# Substitutions in a nanobody directed at a Rokubacteria HEPN domain protein

A tryptophan carried on a helix was the most distinctive residue of the site, which also took in several acidic helical residues and a short strand. The target was a SAV-6107-like HEPN domain-containing protein from unclassified Candidatus Rokubacteria, possibly a single domain of it, and the binder was a 113-residue nanobody. All structures and outcomes described here were computed, and none was confirmed by experiment.

Target sequence: MRDRLRVVDRSLKDATVTAISDDLRFQTAYEAALQLATIVLAAAGYRSTAQRGHHWVAFEALAEILGPDHREVADYLQQAKDKRHRSHYDAVGEIAESEVKELVVEVRKLKSTVLGWLRQRYPRLAP

Starting nanobody: QVQLQESGGGLVQPGGSLRLSCAASGTVFSINVLGWYRQAPGKERELVASISHDGGALYAESVEGRFTISRDNVKNTLYLQMNSLKPEDTAMYYCRDWRTGSWGQGTQVTVSS

Predicted starting complex, target first:
Amino acid sequence: MRDRLRVVDRSLKDATVTAISDDLRFQTAYEAALQLATIVLAAAGYRSTAQRGHHWVAFEALAEILGPDHREVADYLQQAKDKRHRSHYDAVGEIAESEVKELVVEVRKLKSTVLGWLRQRYPRLAP
Amino acid sequence: QVQLQESGGGLVQPGGSLRLSCAASGTVFSINVLGWYRQAPGKERELVASISHDGGALYAESVEGRFTISRDNVKNTLYLQMNSLKPEDTAMYYCRDWRTGSWGQGTQVTVSS
Repeated sequence: MRDRLRVVDRSLKDATVTAISDDLRFQTAYEAALQLATIVLAAAGYRSTAQRGHHWVAFEALAEILGPDHREVADYLQQAKDKRHRSHYDAVGEIAESEVKELVVEVRKLKSTVLGWLRQRYPRLAP
Repeated sequence: QVQLQESGGGLVQPGGSLRLSCAASGTVFSINVLGWYRQAPGKERELVASISHDGGALYAESVEGRFTISRDNVKNTLYLQMNSLKPEDTAMYYCRDWRTGSWGQGTQVTVSS
């Protein structure tokens, strides 16, 4: 649990490094979001498969496990997943810097939500 | 309006198997997550397994390796194959469409010697 959170913090910091492409910054912030969703699943006692749809179901599960108030961030992360997928097949430079900044902000908010939820529901797992 | 109808529950000995089905009708979204939940007497309803439209699945750790969720998108039917059943699997089992929030009526699974 703590090691996953350290990876989240490192990924969020790395996503602010302007010396690398915006596509790579976006992918790095996206991986932090996926790690946060994985933390929620693991803490609640669930495991995902390694099949194609596991990112999709992990983000959908945020609203199911954290509650319906988190539907909007789950939907936003599904859109980010689609942008990351297209970036792998399209020309470099399709991700705007404003999209990177927005994702970093949203993932930082999600981190705060997950930490608060861990402290309340699973205090032994919280840092 | 999605309507969900579970079937396939019953009484089985420990170590046995059952296959649950959930037929979905009405407005069925092509991009949905379908899930199986269970509720034992005196306990809260809990997610057992879920599967997305493209096959991504979640399992509760308590059933991983014993239960398999699958779906037939042509028939709009969700399945739960339950192997190596234990007395603690005894519960009313429900299916749910996460997009609409709809629930089925449930099917009872009882595992006793």

Residues were numbered sequentially along each chain, without an antibody numbering scheme. In the starting model, the binder's Ser52 and His53 lay against that tryptophan, target Trp56. Binder Ala57, Tyr59 and Glu61 made main-chain hydrogen bonds with target Thr49, Arg47 and Gly45, respectively, while binder Tyr37, Arg96 and Trp98 converged on target Glu64. Each round altered the working design, meaning the best nanobody so far, and was judged against it.

1. Once Gly56 in CDR2 was changed to Arg, the predicted interaction was severely undermined. The glycine had only grazed target Thr49, Gly53, His54 and Val57, and the variant could not be placed on the target with confidence. There may have been too little room for a long side chain, or the turn may have needed glycine's flexibility.

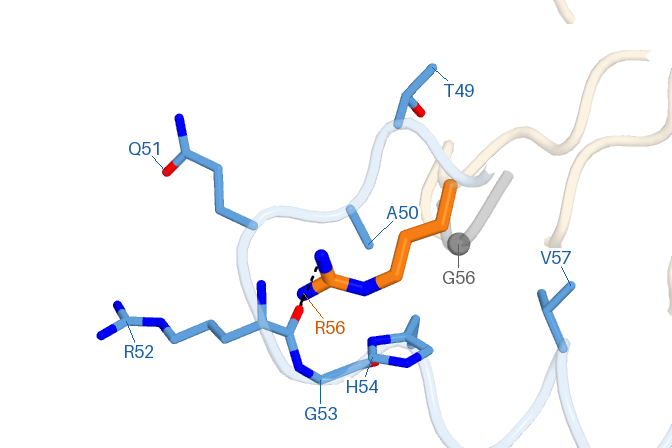
Gly56 to Arg beside target residues Thr49 to His54 and Val57, with the old side chain gray, the new one orange and the target's residues blue. In every panel, a dashed line is a polar contact in that particular model; a bond that most other predictions lack is treated as absent in the text.

2. When Ser50 to Ile and Ala57 to Asn were made in CDR2, predicted binding stayed about level. Ile50 settled against target Val57, which serine had scarcely reached. Asn57 formed hydrogen bonds with target Ser48, Thr49 and Ala50, but lost alanine's main-chain pairing with target Thr49. Gains and losses may have cancelled, and neither substitution was kept.

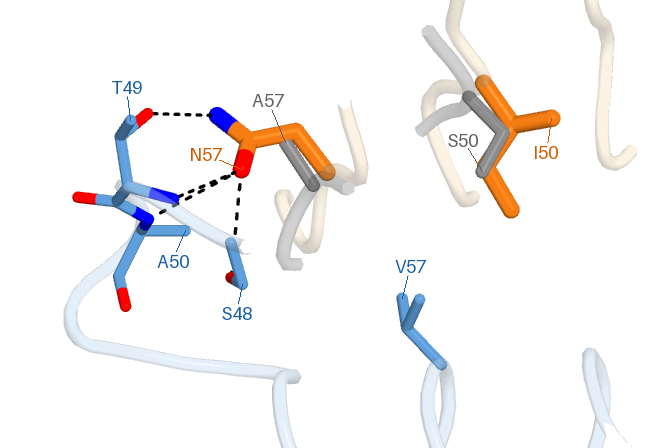
Ala57 to Asn and Ser50 to Ile, with target Ser48, Thr49, Ala50 and Val57.

3. In terms of predicted binding, the variant combining Ser50 to Thr and Gly55 to Ala was impaired. Before and after, these CDR2 positions made only glancing contact, the first with target Val57 and the second with target Thr49 and Gln51. The contacts did not explain the decline, and the pair was discarded.

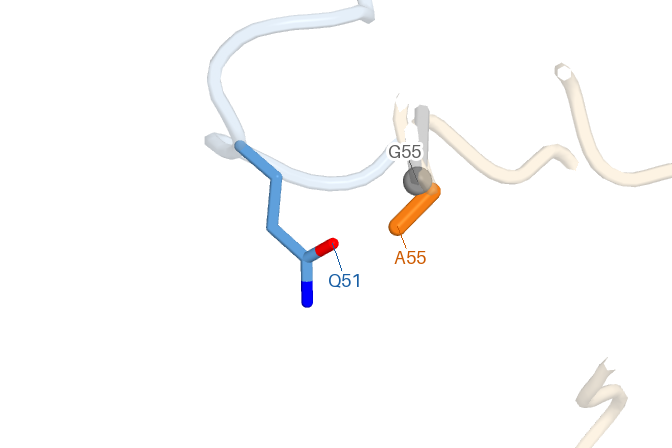
Gly55 to Ala, near target Gln51.

4. In this binder, Val33 to Tyr with Leu58 to Met sharply reduced predicted binding. Val33 in CDR1 had rested on target Glu60, and Leu58 in CDR2 on target Leu41, Ser48 and Val57. No reliable complex emerged for the variant. Either the bulky ring or the longer, flexible methionine could have spoiled the fit.

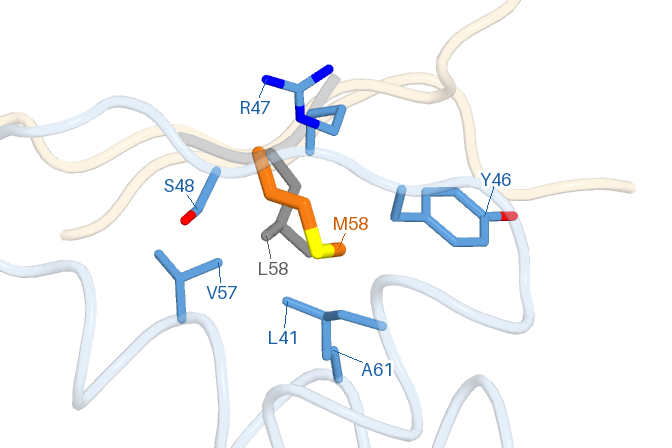
Leu58 to Met, among target Leu41, Tyr46, Ser48 and Val57.

5. For Tyr59 to Arg, the computed change in binding was essentially nil. Arginine preserved this CDR2 position's main-chain hydrogen bond with target Arg47 but gave up tyrosine's packing against target Thr49. The backbone pairing, which needs no particular side chain, probably accounted for the tolerance. The working design retained tyrosine.

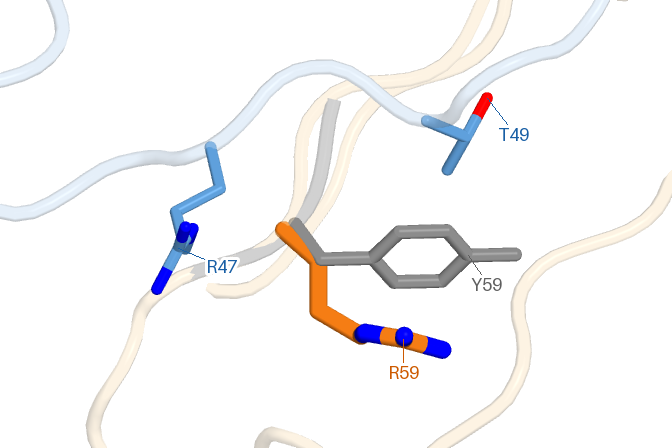
Tyr59 to Arg, with target Arg47 and Thr49.

6. The modelled affinity of the Ile31 to Phe variant was on par with that of the working design. Isoleucine in CDR1 had merely brushed target Trp56, and phenylalanine found no stable contact. No aromatic pairing with the tryptophan formed, and the substitution was not adopted.

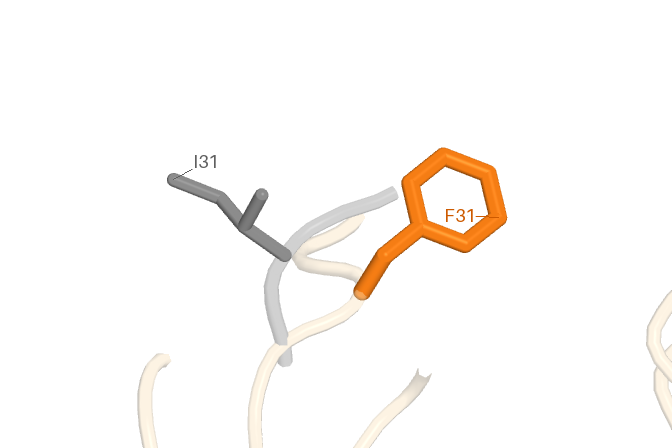
Ile31 to Phe, with no target residue near enough to be drawn.

7. Once Leu58 to Gln and Trp98 to Phe were introduced, the predicted interaction was greatly weakened, and the binder's placement became uncertain. Glutamine put a polar amide where leucine had met target Leu41 and Val57. Phenylalanine shrank the CDR3 ring that had covered target Glu60, Ala61 and Glu64. Either loss of nonpolar surface might have been responsible.

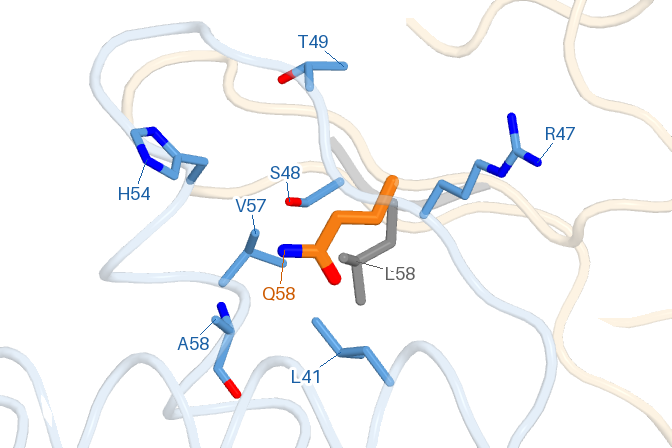
Leu58 to Gln, laid onto the earlier design's pose, with target Leu41, Arg47, Ser48 and Val57.

8. When Leu58 was changed to Ile alone, predicted binding went up. Isoleucine kept leucine's contacts with target Leu41, Ser48 and Val57 and added target Tyr46. As the two side chains are isomers, the gain presumably came from shape. Branching at the beta carbon may have suited both this hydrophobic patch and the extended binder backbone. The variant became the working design.

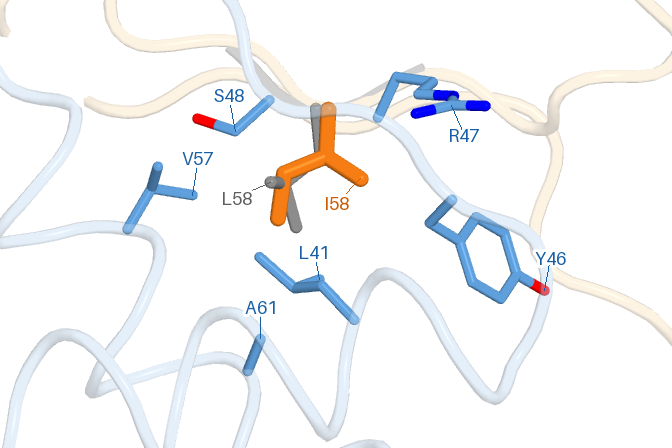
Leu58 to Ile, among target Leu41, Tyr46, Ser48 and Val57.

9. As to predicted binding, the variant carrying Gly56 to Tyr and Ile58 to Trp was badly impaired. In the working design, Gly56 made a main-chain hydrogen bond with target Arg52 and Ile58 occupied the hydrophobic patch. The variant had no dependable bound arrangement, plausibly because one or both large rings crowded this closely fitted stretch of CDR2.

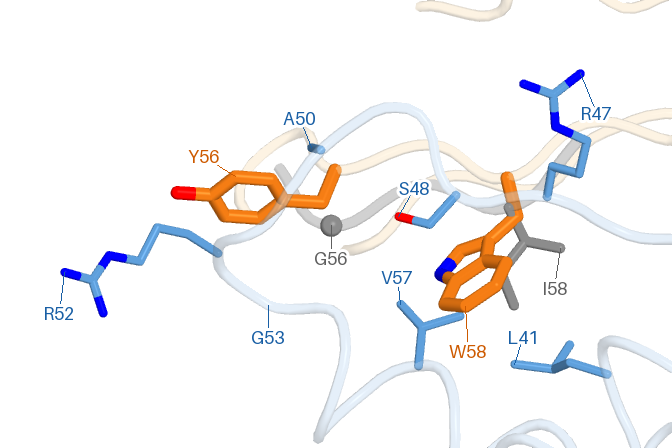
Ile58 to Trp and Gly56 to Tyr, with target Leu41, Ser48, Arg52 and Val57.

10. In this nanobody, Val33 to Tyr with Arg99 to Tyr cut predicted binding steeply, leaving no convincing complex. Val33 had contacted target Trp56 and Glu60. Arg99 in CDR3 had formed salt bridges with target Glu60 and Asp75, which neutral tyrosine could not replace. Tyr33 had now appeared in two poor variants, though never alone, so its share remained uncertain.

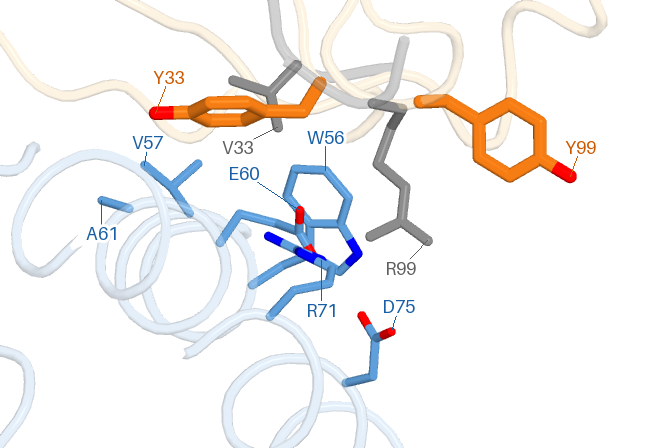
Val33 to Tyr and Arg99 to Tyr, with target Trp56, Glu60, Arg71 and Asp75.

11. For Asp54 to Glu with Gly56 to Pro, the computed change in binding was a large decrease. Position 54 lost its faint contact with target Arg52 and Gly53. Proline lay against target Ala50 and His54, but glycine's main-chain bond to target Arg52 disappeared. Together with rounds 1 and 9, this suggested a need for glycine's small size or backbone freedom.

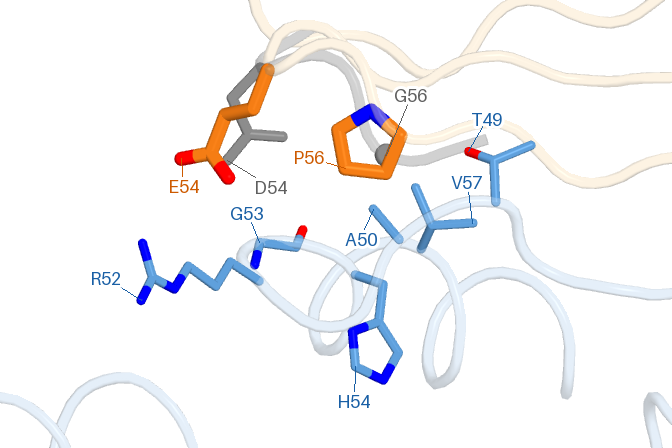
Gly56 to Pro and Asp54 to Glu, with target Ala50, Arg52, Gly53 and His54.

12. With Ile58 to Leu and Trp98 to Leu, modelled affinity declined relative to the working design. Position 58 exchanged contact with target Val57 for target Arg47. Leu98 still touched target Glu64 and gained a backbone hydrogen bond to target Arg71, but no longer covered target Glu60 and Ala61. Because the pair also reversed round 8, the cost of losing tryptophan could not be isolated.

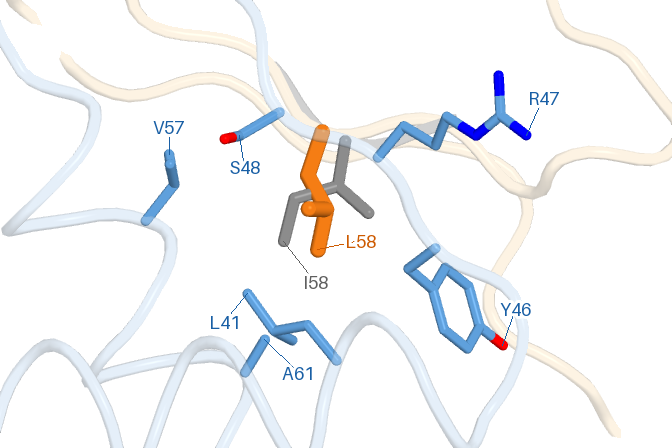
Ile58 to Leu, among target Leu41, Tyr46, Arg47 and Val57.

13. Once Ile58 was changed to Asp, the predicted interaction was drastically undermined, and no trustworthy placement remained. Isoleucine had nestled among target Leu41, Tyr46, Ser48 and Val57. Aspartate probably both removed that packing and imposed the cost of burying a charge against a largely nonpolar surface.

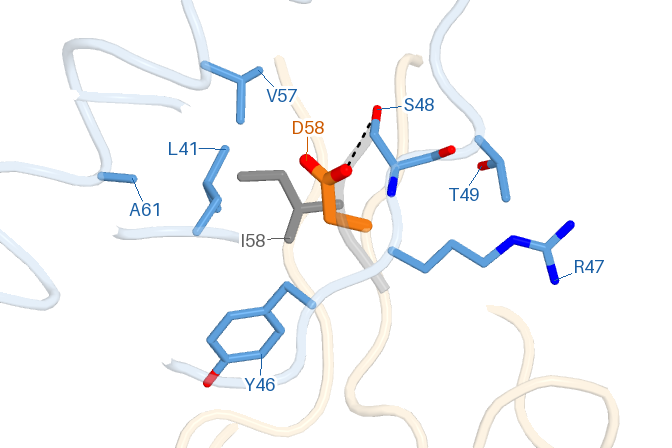
Ile58 to Asp, among target Leu41, Tyr46, Ser48 and Val57.

14. When Tyr59 to Trp and Gly101 to Arg were made together, predicted binding rose. Trp59 kept the main-chain bond with target Arg47 and extended its packing from target Thr49 to target Arg47 and Ser48. Arg101 in CDR3 lightly touched target Pro68, where glycine had made no lasting contact, and binder Arg99 no longer lay near the like charge of target Arg71. Broader coverage of the strand was a plausible cause, but neither substitution was tested alone. Both entered the working design.

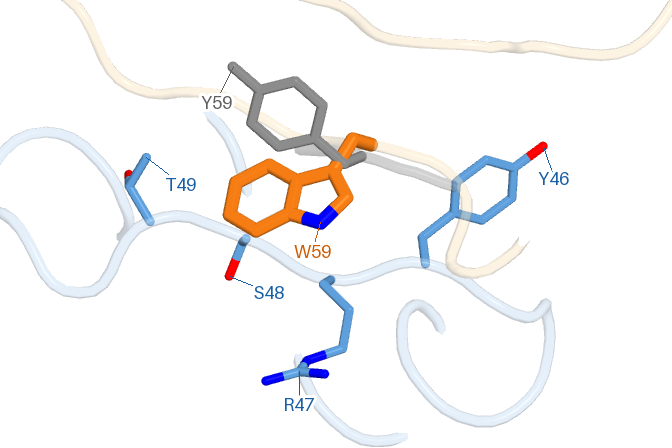
Tyr59 to Trp, alongside target Tyr46, Arg47, Ser48 and Thr49.

15. In predicted binding, the variant with Phe29 to Ser and Val33 to Thr in CDR1 was improved. Position 29 had no stable target contact in either form, and Thr33 only skimmed target Trp56, Val57 and Glu60, against which valine had packed. Binder Arg99 regained a salt bridge with target Asp75, while again approaching target Arg71. A hydroxyl may have suited the acidic surroundings, but the contacts gave no clear explanation. Both substitutions were carried forward.

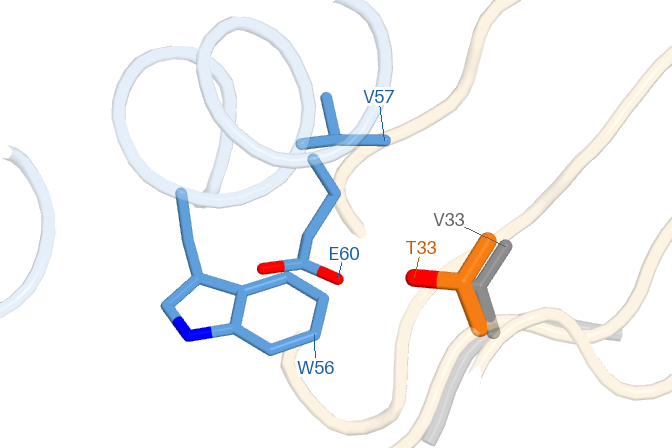
Val33 to Thr, with target Trp56, Val57 and Glu60.

16. The modelled affinity of the Asn32 to Tyr variant roughly matched that of the working design. Tyrosine lay against target Trp56, which asparagine had hardly reached, but its CDR1 neighbour Ile31 lost contact with the same ring. One contact apparently replaced another, and the substitution was not kept.

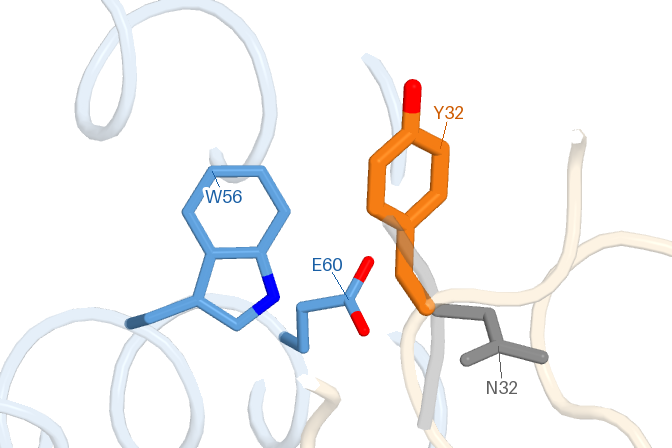
Asn32 to Tyr, with target Trp56 and Glu60.

The best design overall came from round 15 and carried Phe29 to Ser, Val33 to Thr, Leu58 to Ile, Tyr59 to Trp and Gly101 to Arg. Its interface was modelled with confidence, and its predicted binding was far better than that of the starting nanobody.

Final nanobody: QVQLQESGGGLVQPGGSLRLSCAASGTVSSINTLGWYRQAPGKERELVASISHDGGAIWAESVEGRFTISRDNVKNTLYLQMNSLKPEDTAMYYCRDWRTRSWGQGTQVTVSS

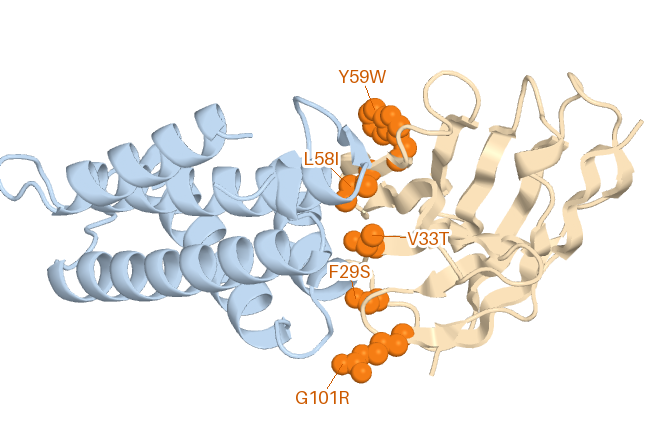
The whole final complex, with the target pale blue, the binder pale orange and the side chains that differ from the start as orange spheres.

Overall, the predictions favored a binder whose residues 57, 59 and 61 paired through the backbone with the target's Gly45 to Thr49 segment. On that stretch they preferred a compact, branched hydrophobic side chain, isoleucine, at position 58, facing target Leu41, Tyr46 and Val57. Position 59 was more tolerant, with tryptophan doing best in company with Arg101. Along the target's helical surface, the favored arrangement set binder Ile31, Ser52 and His53 around target Trp56, and the broad ring of binder Trp98 over target Glu60, Ala61 and Glu64. It also matched charges, with binder Arg96 opposite target Glu64, binder Arg99 opposite target Glu60 and Asp75, and binder Glu61 and Glu64 opposite target Arg47.

The predictions argued most directly against replacing binder Gly56 or placing an acid at position 58. On the weaker evidence of paired substitutions, they also disfavored methionine, glutamine or tryptophan at 58, a large ring instead of a small side chain at 33, a smaller residue at 98 and loss of the positive charge at 99.